# Reshaping a minibinder against a DUF2203 protein

The target is a DUF2203 domain-containing protein, and the sequence used here may represent just one domain of it. The site of interest spans a helical surface and a neighboring stretch of strands and loops, where hydrophobic side chains mix with charged and polar ones.

Target sequence: MGLFTVAEARAELANLRETLDELVRVRADAAELAVSLTPDGDPSPLGGLPELKAAQARLDDLMTVVQQTGAELKGFAPLLIDFPAELDGVPVRLCWLEGDDDLTWYHRADIGFAGRRPLP

Starting minibinder, 71 residues: GPKRIMEYMLYADGPVEDPGVRAKIEEDLELAKFAVFDYGFDEAIVTVYDESSDEITRFVVDEELNVTERR

Here is the predicted structure of the unmutated complex.
């Protein structure tokens, strides 16, 4: 699997927006359904166990779409997406977190959180 | 600012003793550790639900990467 440039990662993130929006909606539906099926849970207008299983299957499908782009889905709630990249010959991860407007952060692949920086 | 927590939800299709379920738990714990170490979350939580969507257990990964099972 190849590396992304910043421009390529930003373009791919834009292409994924509908997929990510649906992921967030279906994730919320699945969470509501799961709570409603607990012994003390209130019934949900979304339905019951069949609807929860359908939501889970849809989440799996949506996560596969993200992974097929070469992006790495590193976190589920909130969504955390890494794009493998290289800046000036140095391997990095371009990072998008749910709630970010655009792709504006990176860190070196060999340095974790302490190395996170804004993209130039 | 508020404490930043990453969550993973695993819907088990068998008992937690099943090697397949245990392998999936370990995969999510690996991601949970990356969330804390690489992305700076204060904690990460893996919650495991059974096929009736009842919570079986949860694992908390803290800022020092200690894993604590709660259930």
């Amino acid at each position: 699997m190849g590396l992304f440039t910043v421009a390529e990662a930003r373009a791919e993130l834009a292409n994924l927006r509908e997929t990510l929006d649906e992921l967030v909606r279906v994730r919320a539906d699945a969470a509501e359904l799961a709570v409603s099926l607990t012994p003390d849970g209130d019934p949900s207008p979304l339905g019951g166990l069949p609807e929860l299983k359908a939501a889970q299957a849809r989440l799996d499908d949506l996560m596969t779409v993200v992974q097929q782009t070469g992006a790495e889905l590193k976190g589920f709630a909130p969504l955390l997406i890494d794009f493998p990249a290289e800046l000036d010959g140095v391997p990095v991860r371009l990072c998008w977190l749910e709630g970010d407007d655009d792709l504006t952060w990176y860190h070196r692949a060999d340095i974790g959180f302490a190395g996170r920086r804004p993209l130039p | 600012g508020p404490k930043r927590i990453m969550e993973y939800m695993l819907y088990a299709d068998g008992p937690v003793e099943d090697p397949g379920v245990r392998a999936k738990i370990e995969e999510d714990l690996e991601l949970a550790k990356f969330a804390v170490f690489d992305y700076g979350f204060d904690e990460a939580i893996v919650t495991v639900y059974d096929e009736s969507s009842d919570e079986i257990t949860r694992f908390v990964v803290d800022e020092e990467l200690n894993v604590t099972e709660r259930r």

All structures and outcomes here come from a predictive model rather than from measurement, so real binding may differ. Each round makes one or more replacements in the baseline, the best design up to that point. The first baseline is the starting binder, which the prediction cannot place on the target with confidence.

## Round 1: M6L+D38N

Problem: What happens with leucine at position 6 in the binder's first strand and asparagine at position 38 in its helix?

Solution: M6L+D38N comes out behind in the prediction. The pair shortens a hydrophobic side chain and removes a negative charge, but neither version docks reliably, so contacts cannot explain the result.

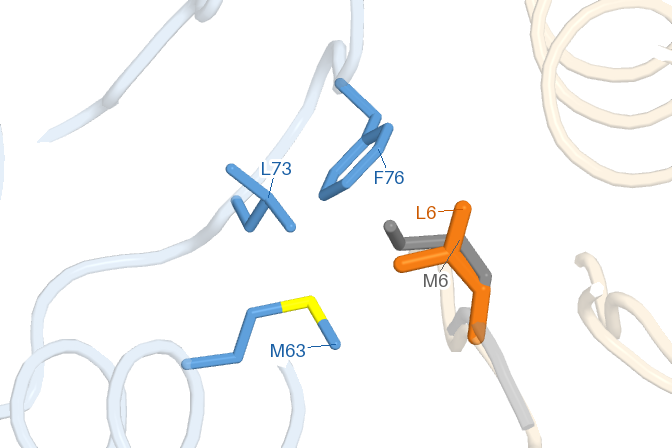
M6L near target M63, L73 and F76, with the old binder overlaid on the new pose, the old side chain in gray, the new one in orange and target residues in blue. Only one of the repeated predictions is pictured each time, with dashes for its possible hydrogen bonds; the discussion ignores those that don't recur across predictions.

## Round 2: D38L

Problem: How does the binder's helix respond to leucine in place of aspartate?

Solution: D38L ranks lower than the baseline. An acidic side chain becomes a hydrophobic one, and the binder's position on the target remains uncertain.

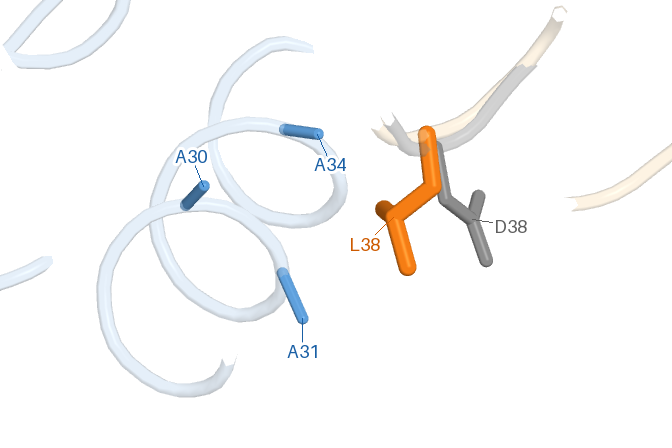
D38L near target A30, A31 and A34, with the old binder overlaid on the new pose.

## Round 3: G40V+S53M

Problem: What do larger, hydrophobic side chains do at two of the binder's loop positions?

Solution: G40V+S53M is computed to be unfavorable. Valine may restrict a turn that glycine allows, although there is no dependable complex to inspect and either replacement could be responsible.

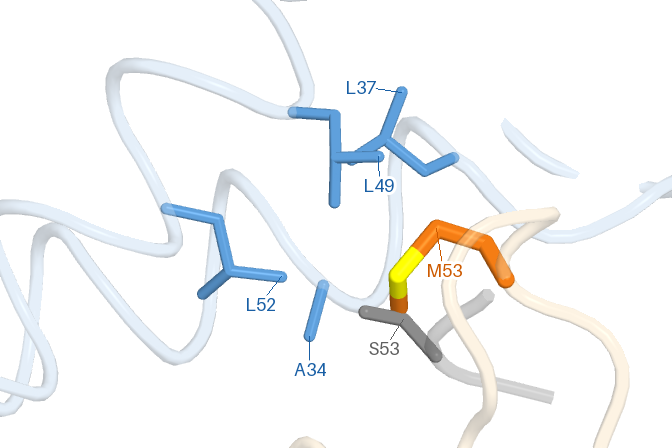
S53M beside target A34, L37, L49 and L52.

## Round 4: M6W+E7F

Problem: What comes of adjacent aromatic rings on the binder's first strand?

Solution: M6W+E7F is predicted to diminish binding. Large rings can bury plenty of surface when they find a matching patch, but this variant still finds no convincing placement.

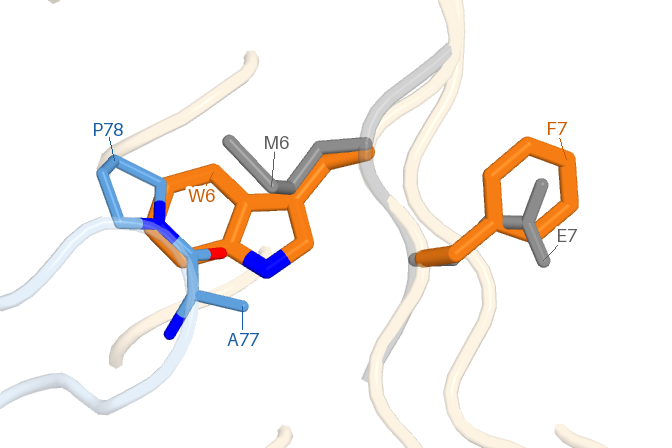
M6W+E7F near target A77 and P78, with the old binder overlaid on the new pose.

## Round 5: G20D+F37L

Problem: What if the binder's helix gains an acid at one end and trades a ring for leucine at the other?

Solution: G20D+F37L ranks about level with the baseline and is not kept. Docking is unresolved both before and after.

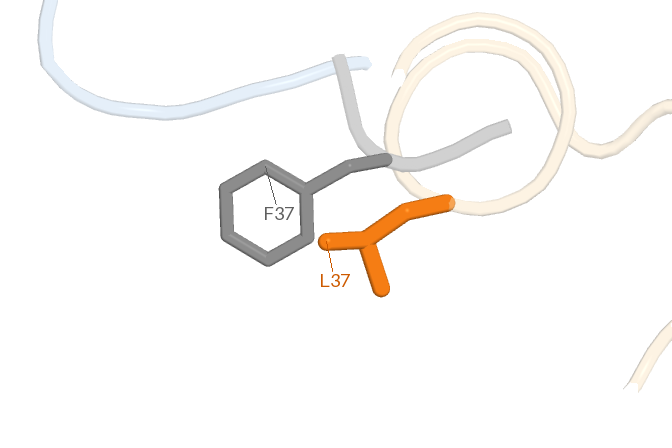
F37L, with no target residue near enough to draw.

## Round 6: E7L

Problem: How does leucine compare with glutamate on the binder's first strand?

Solution: The E7L variant is expected to be a weaker binder. Without a trustworthy pose, the loss cannot be traced to any interaction.

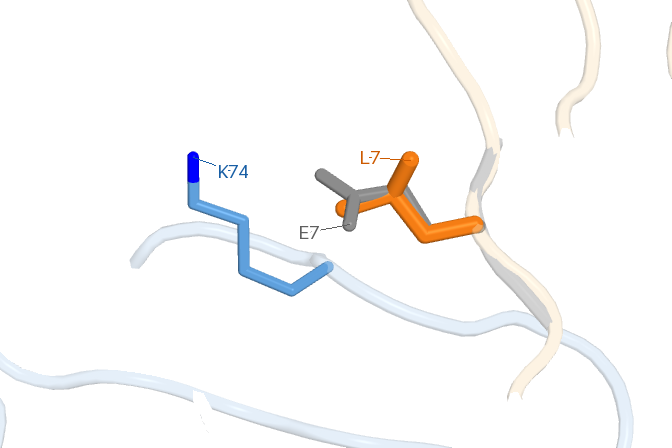
E7L near target K74, with the old binder overlaid on the new pose.

## Round 7: M6F+E7D

Problem: What about phenylalanine and a shorter acid on that same strand?

Solution: M6F+E7D ranks lower. The pair preserves the strand's charge while altering its shape, and the binding mode is still too uncertain to suggest a cause.

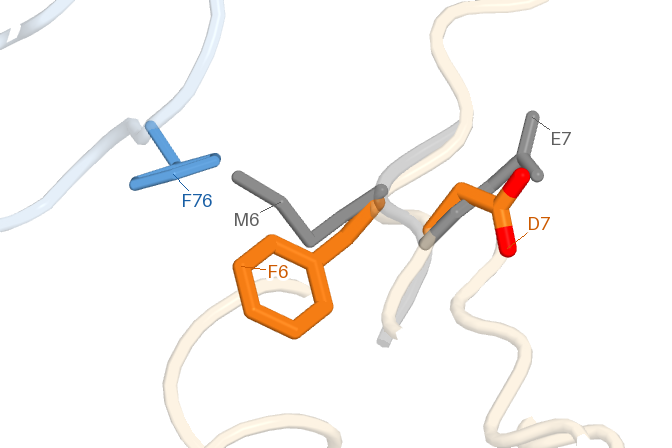
M6F+E7D near target F76, with the old binder overlaid on the new pose.

## Round 8: Y11Q

Problem: Farther along the binder's first strand, what follows when tyrosine becomes glutamine?

Solution: Y11Q leaves the prediction essentially unchanged, so the starting design remains the baseline. With no settled interface, this tie says little about what the ring might do in a docked binder.

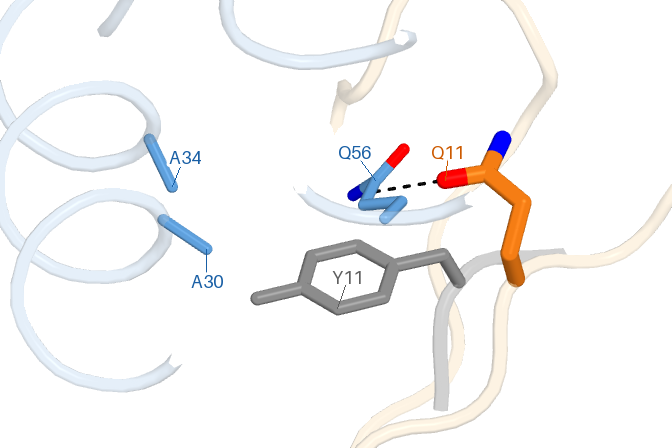
Y11Q beside target A30, A34 and Q56.

## Round 9: D54G

Problem: What is the effect of reducing an aspartate in the binder's third strand to glycine?

Solution: D54G comes out far ahead in the prediction and becomes the baseline. The binder now has a defined pose, with its G54 just grazing target L37, T38 and P39.

Such light contact is unlikely to supply much attraction. More plausibly, glycine removes a charged side chain that would crowd this largely nonpolar spot, or lets the backbone bend to fit.

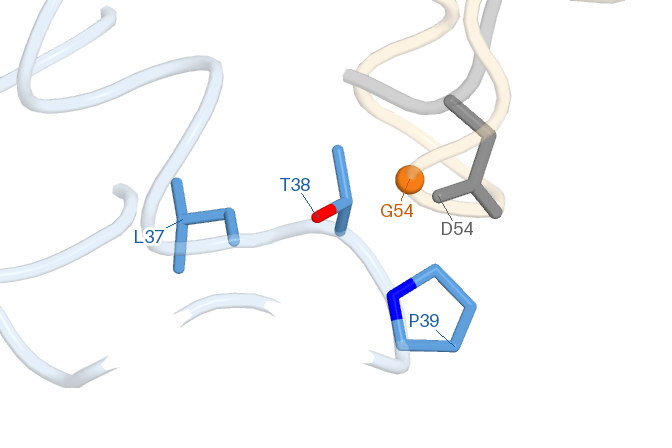
D54G beside target L37, T38 and P39.

## Round 10: F34E+Y49F

Problem: What happens when the binder's helix swaps a ring for glutamate while its second strand loses a tyrosine hydroxyl?

Solution: F34E+Y49F is predicted to boost binding greatly, and both replacements join D54G in the baseline. Binder F34 has no consistent partner on the target, whereas E34 lies against target K74 and forms a salt bridge with it. Binder Y49 meets only target A34, while F49 also reaches L37 and L52.

Elsewhere, binder Y11 picks up target A34, and binder Y39 picks up target K74. An acid suits a lysine, and a nonpolar ring suits a pair of leucines, so both replacements may help. Their separate shares are unknown.

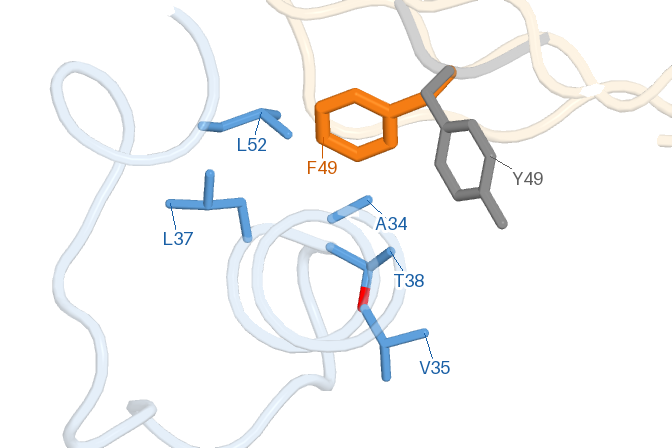
Y49F among target A34, V35, L37, T38 and L52.

## Round 11: M6L+Y11F

Problem: How does the binder fare with leucine at position 6 and phenylalanine at position 11 of its first strand?

Solution: M6L+Y11F ranks far lower than the baseline. Binder L6 keeps methionine's contacts with target G75, A77 and P78 but misses L80. Binder F11 still touches target L52 and Q56, yet loses A30, A34 and the backbone hydrogen bond to Q56.

Binder M9 gains target A31, while binder L31 loses target K74. The strand appears to sit differently, perhaps because of leucine's shorter reach, the missing hydroxyl, or both.

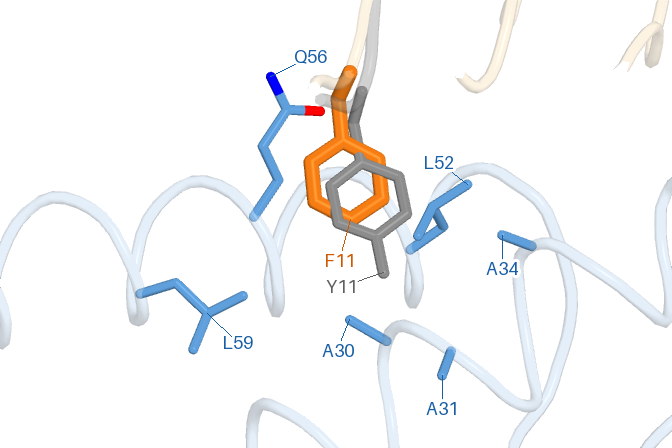
Y11F among target A30, A31, A34, L52, Q56 and L59.

## Round 12: Y8W+Y39N

Problem: What if a tyrosine in the binder's first strand grows to tryptophan and one in its helix shrinks to asparagine?

Solution: Y8W+Y39N is computed to be unfavorable. Binder W8 adds target L73 to the existing contacts with K74, G75 and F76, but lacks tyrosine's hydrogen bond to the K74 backbone. Binder N39 retains only target L80, giving up K74 and D82, including the hydrogen bond to D82.

Binder M6, Y11 and L31 also lose target L80, A34 and K74, respectively. The larger ring apparently cannot offset these combined losses.

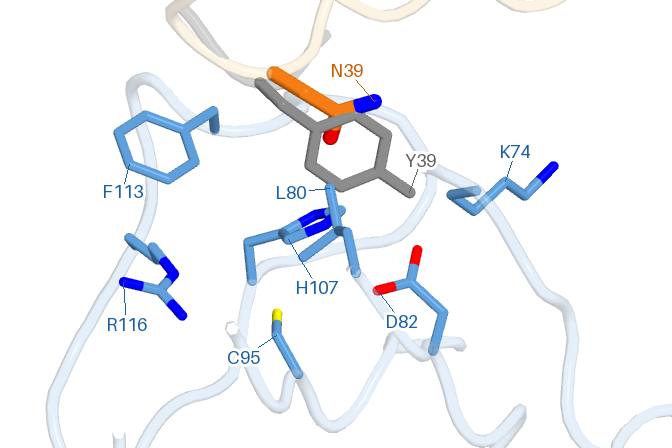
Y39N with nearby target residues, including K74, L80, D82 and F113.

## Round 13: F41I

Problem: How does isoleucine compare with phenylalanine in the loop after the binder's helix?

Solution: The F41I variant is expected to be a much weaker binder. Binder F41 rests on target P78, whereas I41 makes no lasting contact, and binder L31 also parts from target K74. Aromatic faces stack well on proline rings, and the shorter, branched isoleucine probably cannot reproduce that fit.

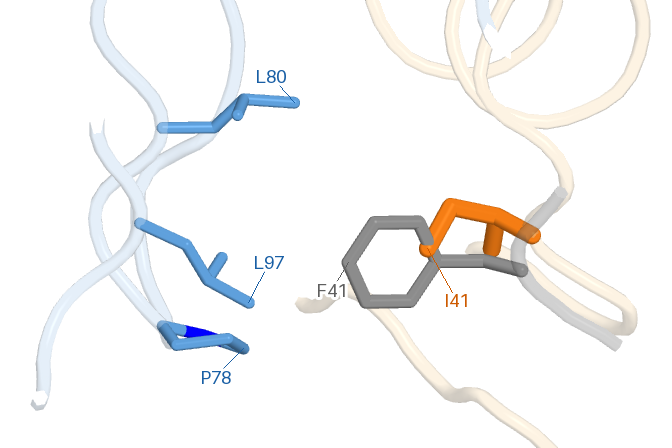
F41I near target P78, L80 and L97.

## Round 14: E7K

Problem: What does reversing a charge on the binder's first strand do?

Solution: E7K is predicted to diminish binding sharply. Both residues make the same backbone-to-backbone hydrogen bond with target A77, so the local contacts do not explain the drop. Farther away, binder Y11 loses its backbone hydrogen bond to target Q56, and binder L31 loses target K74. Altered electrostatics may shift the whole binder.

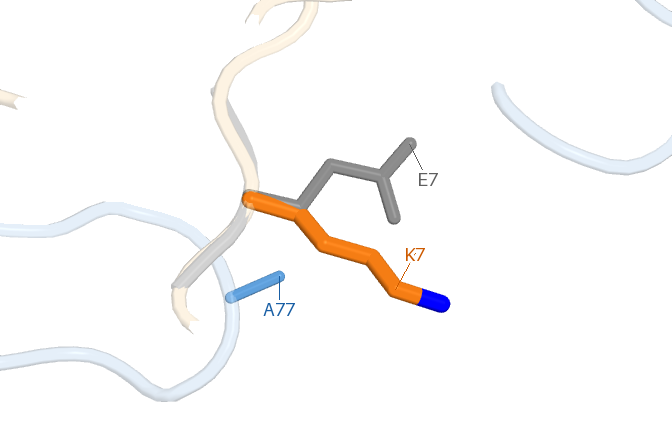
E7K beside target A77.

## Round 15: M6W+Y8L

Problem: What results from adding bulk at binder position 6 while trimming it at position 8?

Solution: M6W+Y8L falls far behind in the prediction, and the binder no longer docks reliably. In the baseline, these two first-strand residues cover target K74 through P78, plus L80. Tryptophan may crowd that surface, and leucine has no hydroxyl to offer the target's K74 backbone, but neither effect is tested alone.

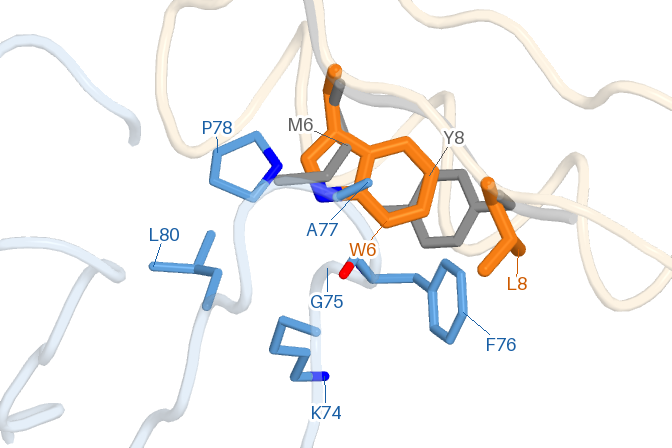
M6W+Y8L near target K74 through P78 and L80, with the variant overlaid on the baseline's pose.

## Round 16: Y8S+F49V

Problem: What happens when rings on the binder's first and second strands give way to small side chains?

Solution: Y8S+F49V ranks far lower, and its placement becomes uncertain. In the baseline, binder Y8 lies along target K74, G75 and F76, while binder F49 sits on target A34, L37 and L52. Shrinking both likely removes support from two parts of the site at once.

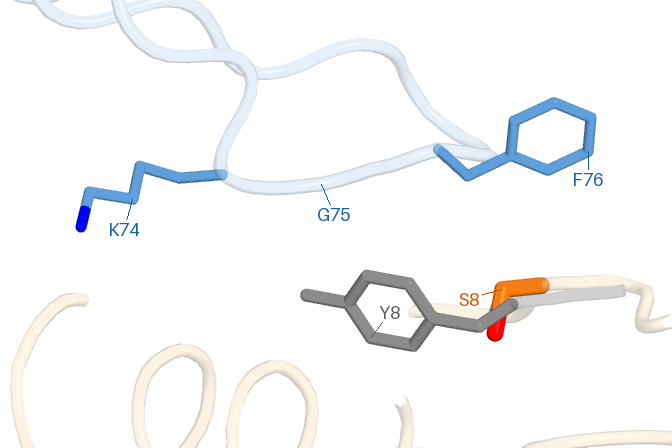
Y8S near target K74, G75 and F76, with the variant overlaid on the baseline's pose.

## Round 17: M6Y+E7N

Problem: How do tyrosine and asparagine perform at positions 6 and 7 of the binder's first strand?

Solution: M6Y+E7N is computed to be strongly unfavorable, leaving no credible pose. A rigid ring may fit target G75, A77, P78 and L80 less well than flexible methionine. Asparagine could in principle keep the backbone bond to target A77, but it removes a negative charge, which may also matter.

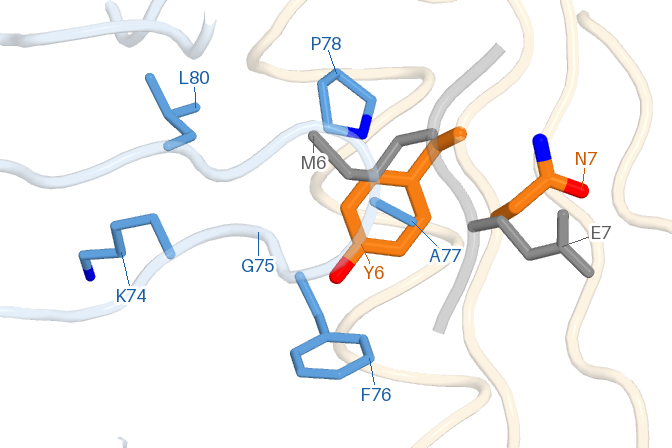
M6Y+E7N near target K74 through P78 and L80.

## Round 18: E7F+E51H

Problem: What if two binder glutamates, in the first strand and in a loop, become phenylalanine and histidine?

Solution: E7F+E51H comes out behind in the prediction. Binder F7 keeps the backbone bond with target A77. Binder H51 stays against target L49 and trades glutamate's salt bridge with K53 for packing on that lysine and a hydrogen bond to Q56.

Binder Y8 also loses target F76, and binder Y11 loses target A34. The salt bridge may be worth more than the new contacts, though E7F could also account for the decline.

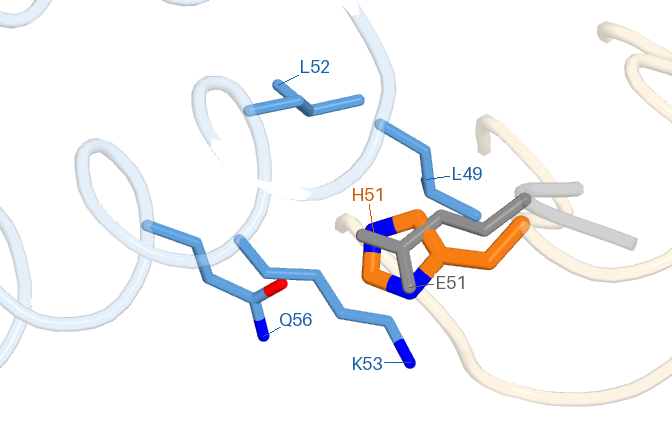
E51H beside target L49, L52, K53 and Q56.

## The design with F34E+Y49F+D54G

The best design overall is the baseline from round 10, which ranks far higher than the start and has a confidently predicted interface.

Final sequence: GPKRIMEYMLYADGPVEDPGVRAKIEEDLELAKEAVFDYGFDEAIVTVFDESSGEITRFVVDEELNVTERR

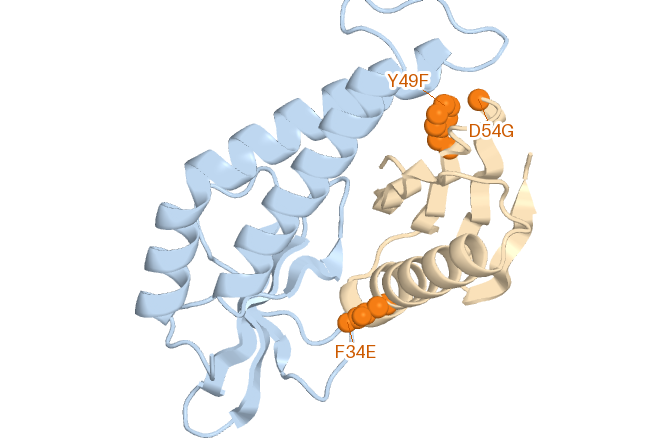
The whole final complex, with the target in pale blue, the binder in pale orange and the replacements F34E+Y49F+D54G as orange spheres.

## What this target wants from a binder

The predictions favor a binder strand running along target K74 through P78. Binder M6 supplies flexible hydrophobic packing, E7 pairs its backbone with target A77, Y8 offers a ring and a hydrogen bond, and M9 touches target F76. From a nearby loop, the aromatic binder F41 covers target P78.

Around target K74, the preferred binder helix combines a hydrophobic L31, an acidic E34 and a tyrosine at 39 that also hydrogen-bonds to target D82. The backbone of binder D38 pairs with that of target F113.

Against the target's helices, the predictions favor binder Y11 and F49 for packing, an acid at 51 facing target K53, and glycine at 54 beside target L37, T38 and P39.

Single replacements give the clearest warnings: avoid aspartate at binder position 54, isoleucine at 41 and lysine at 7. Paired replacements suggest, less directly, avoiding bulky rings at 6 and small side chains at 8, 39 and 49. Added hydrophobicity alone is no recipe for stronger predicted binding, since each side chain needs the shape and polarity of the patch it faces.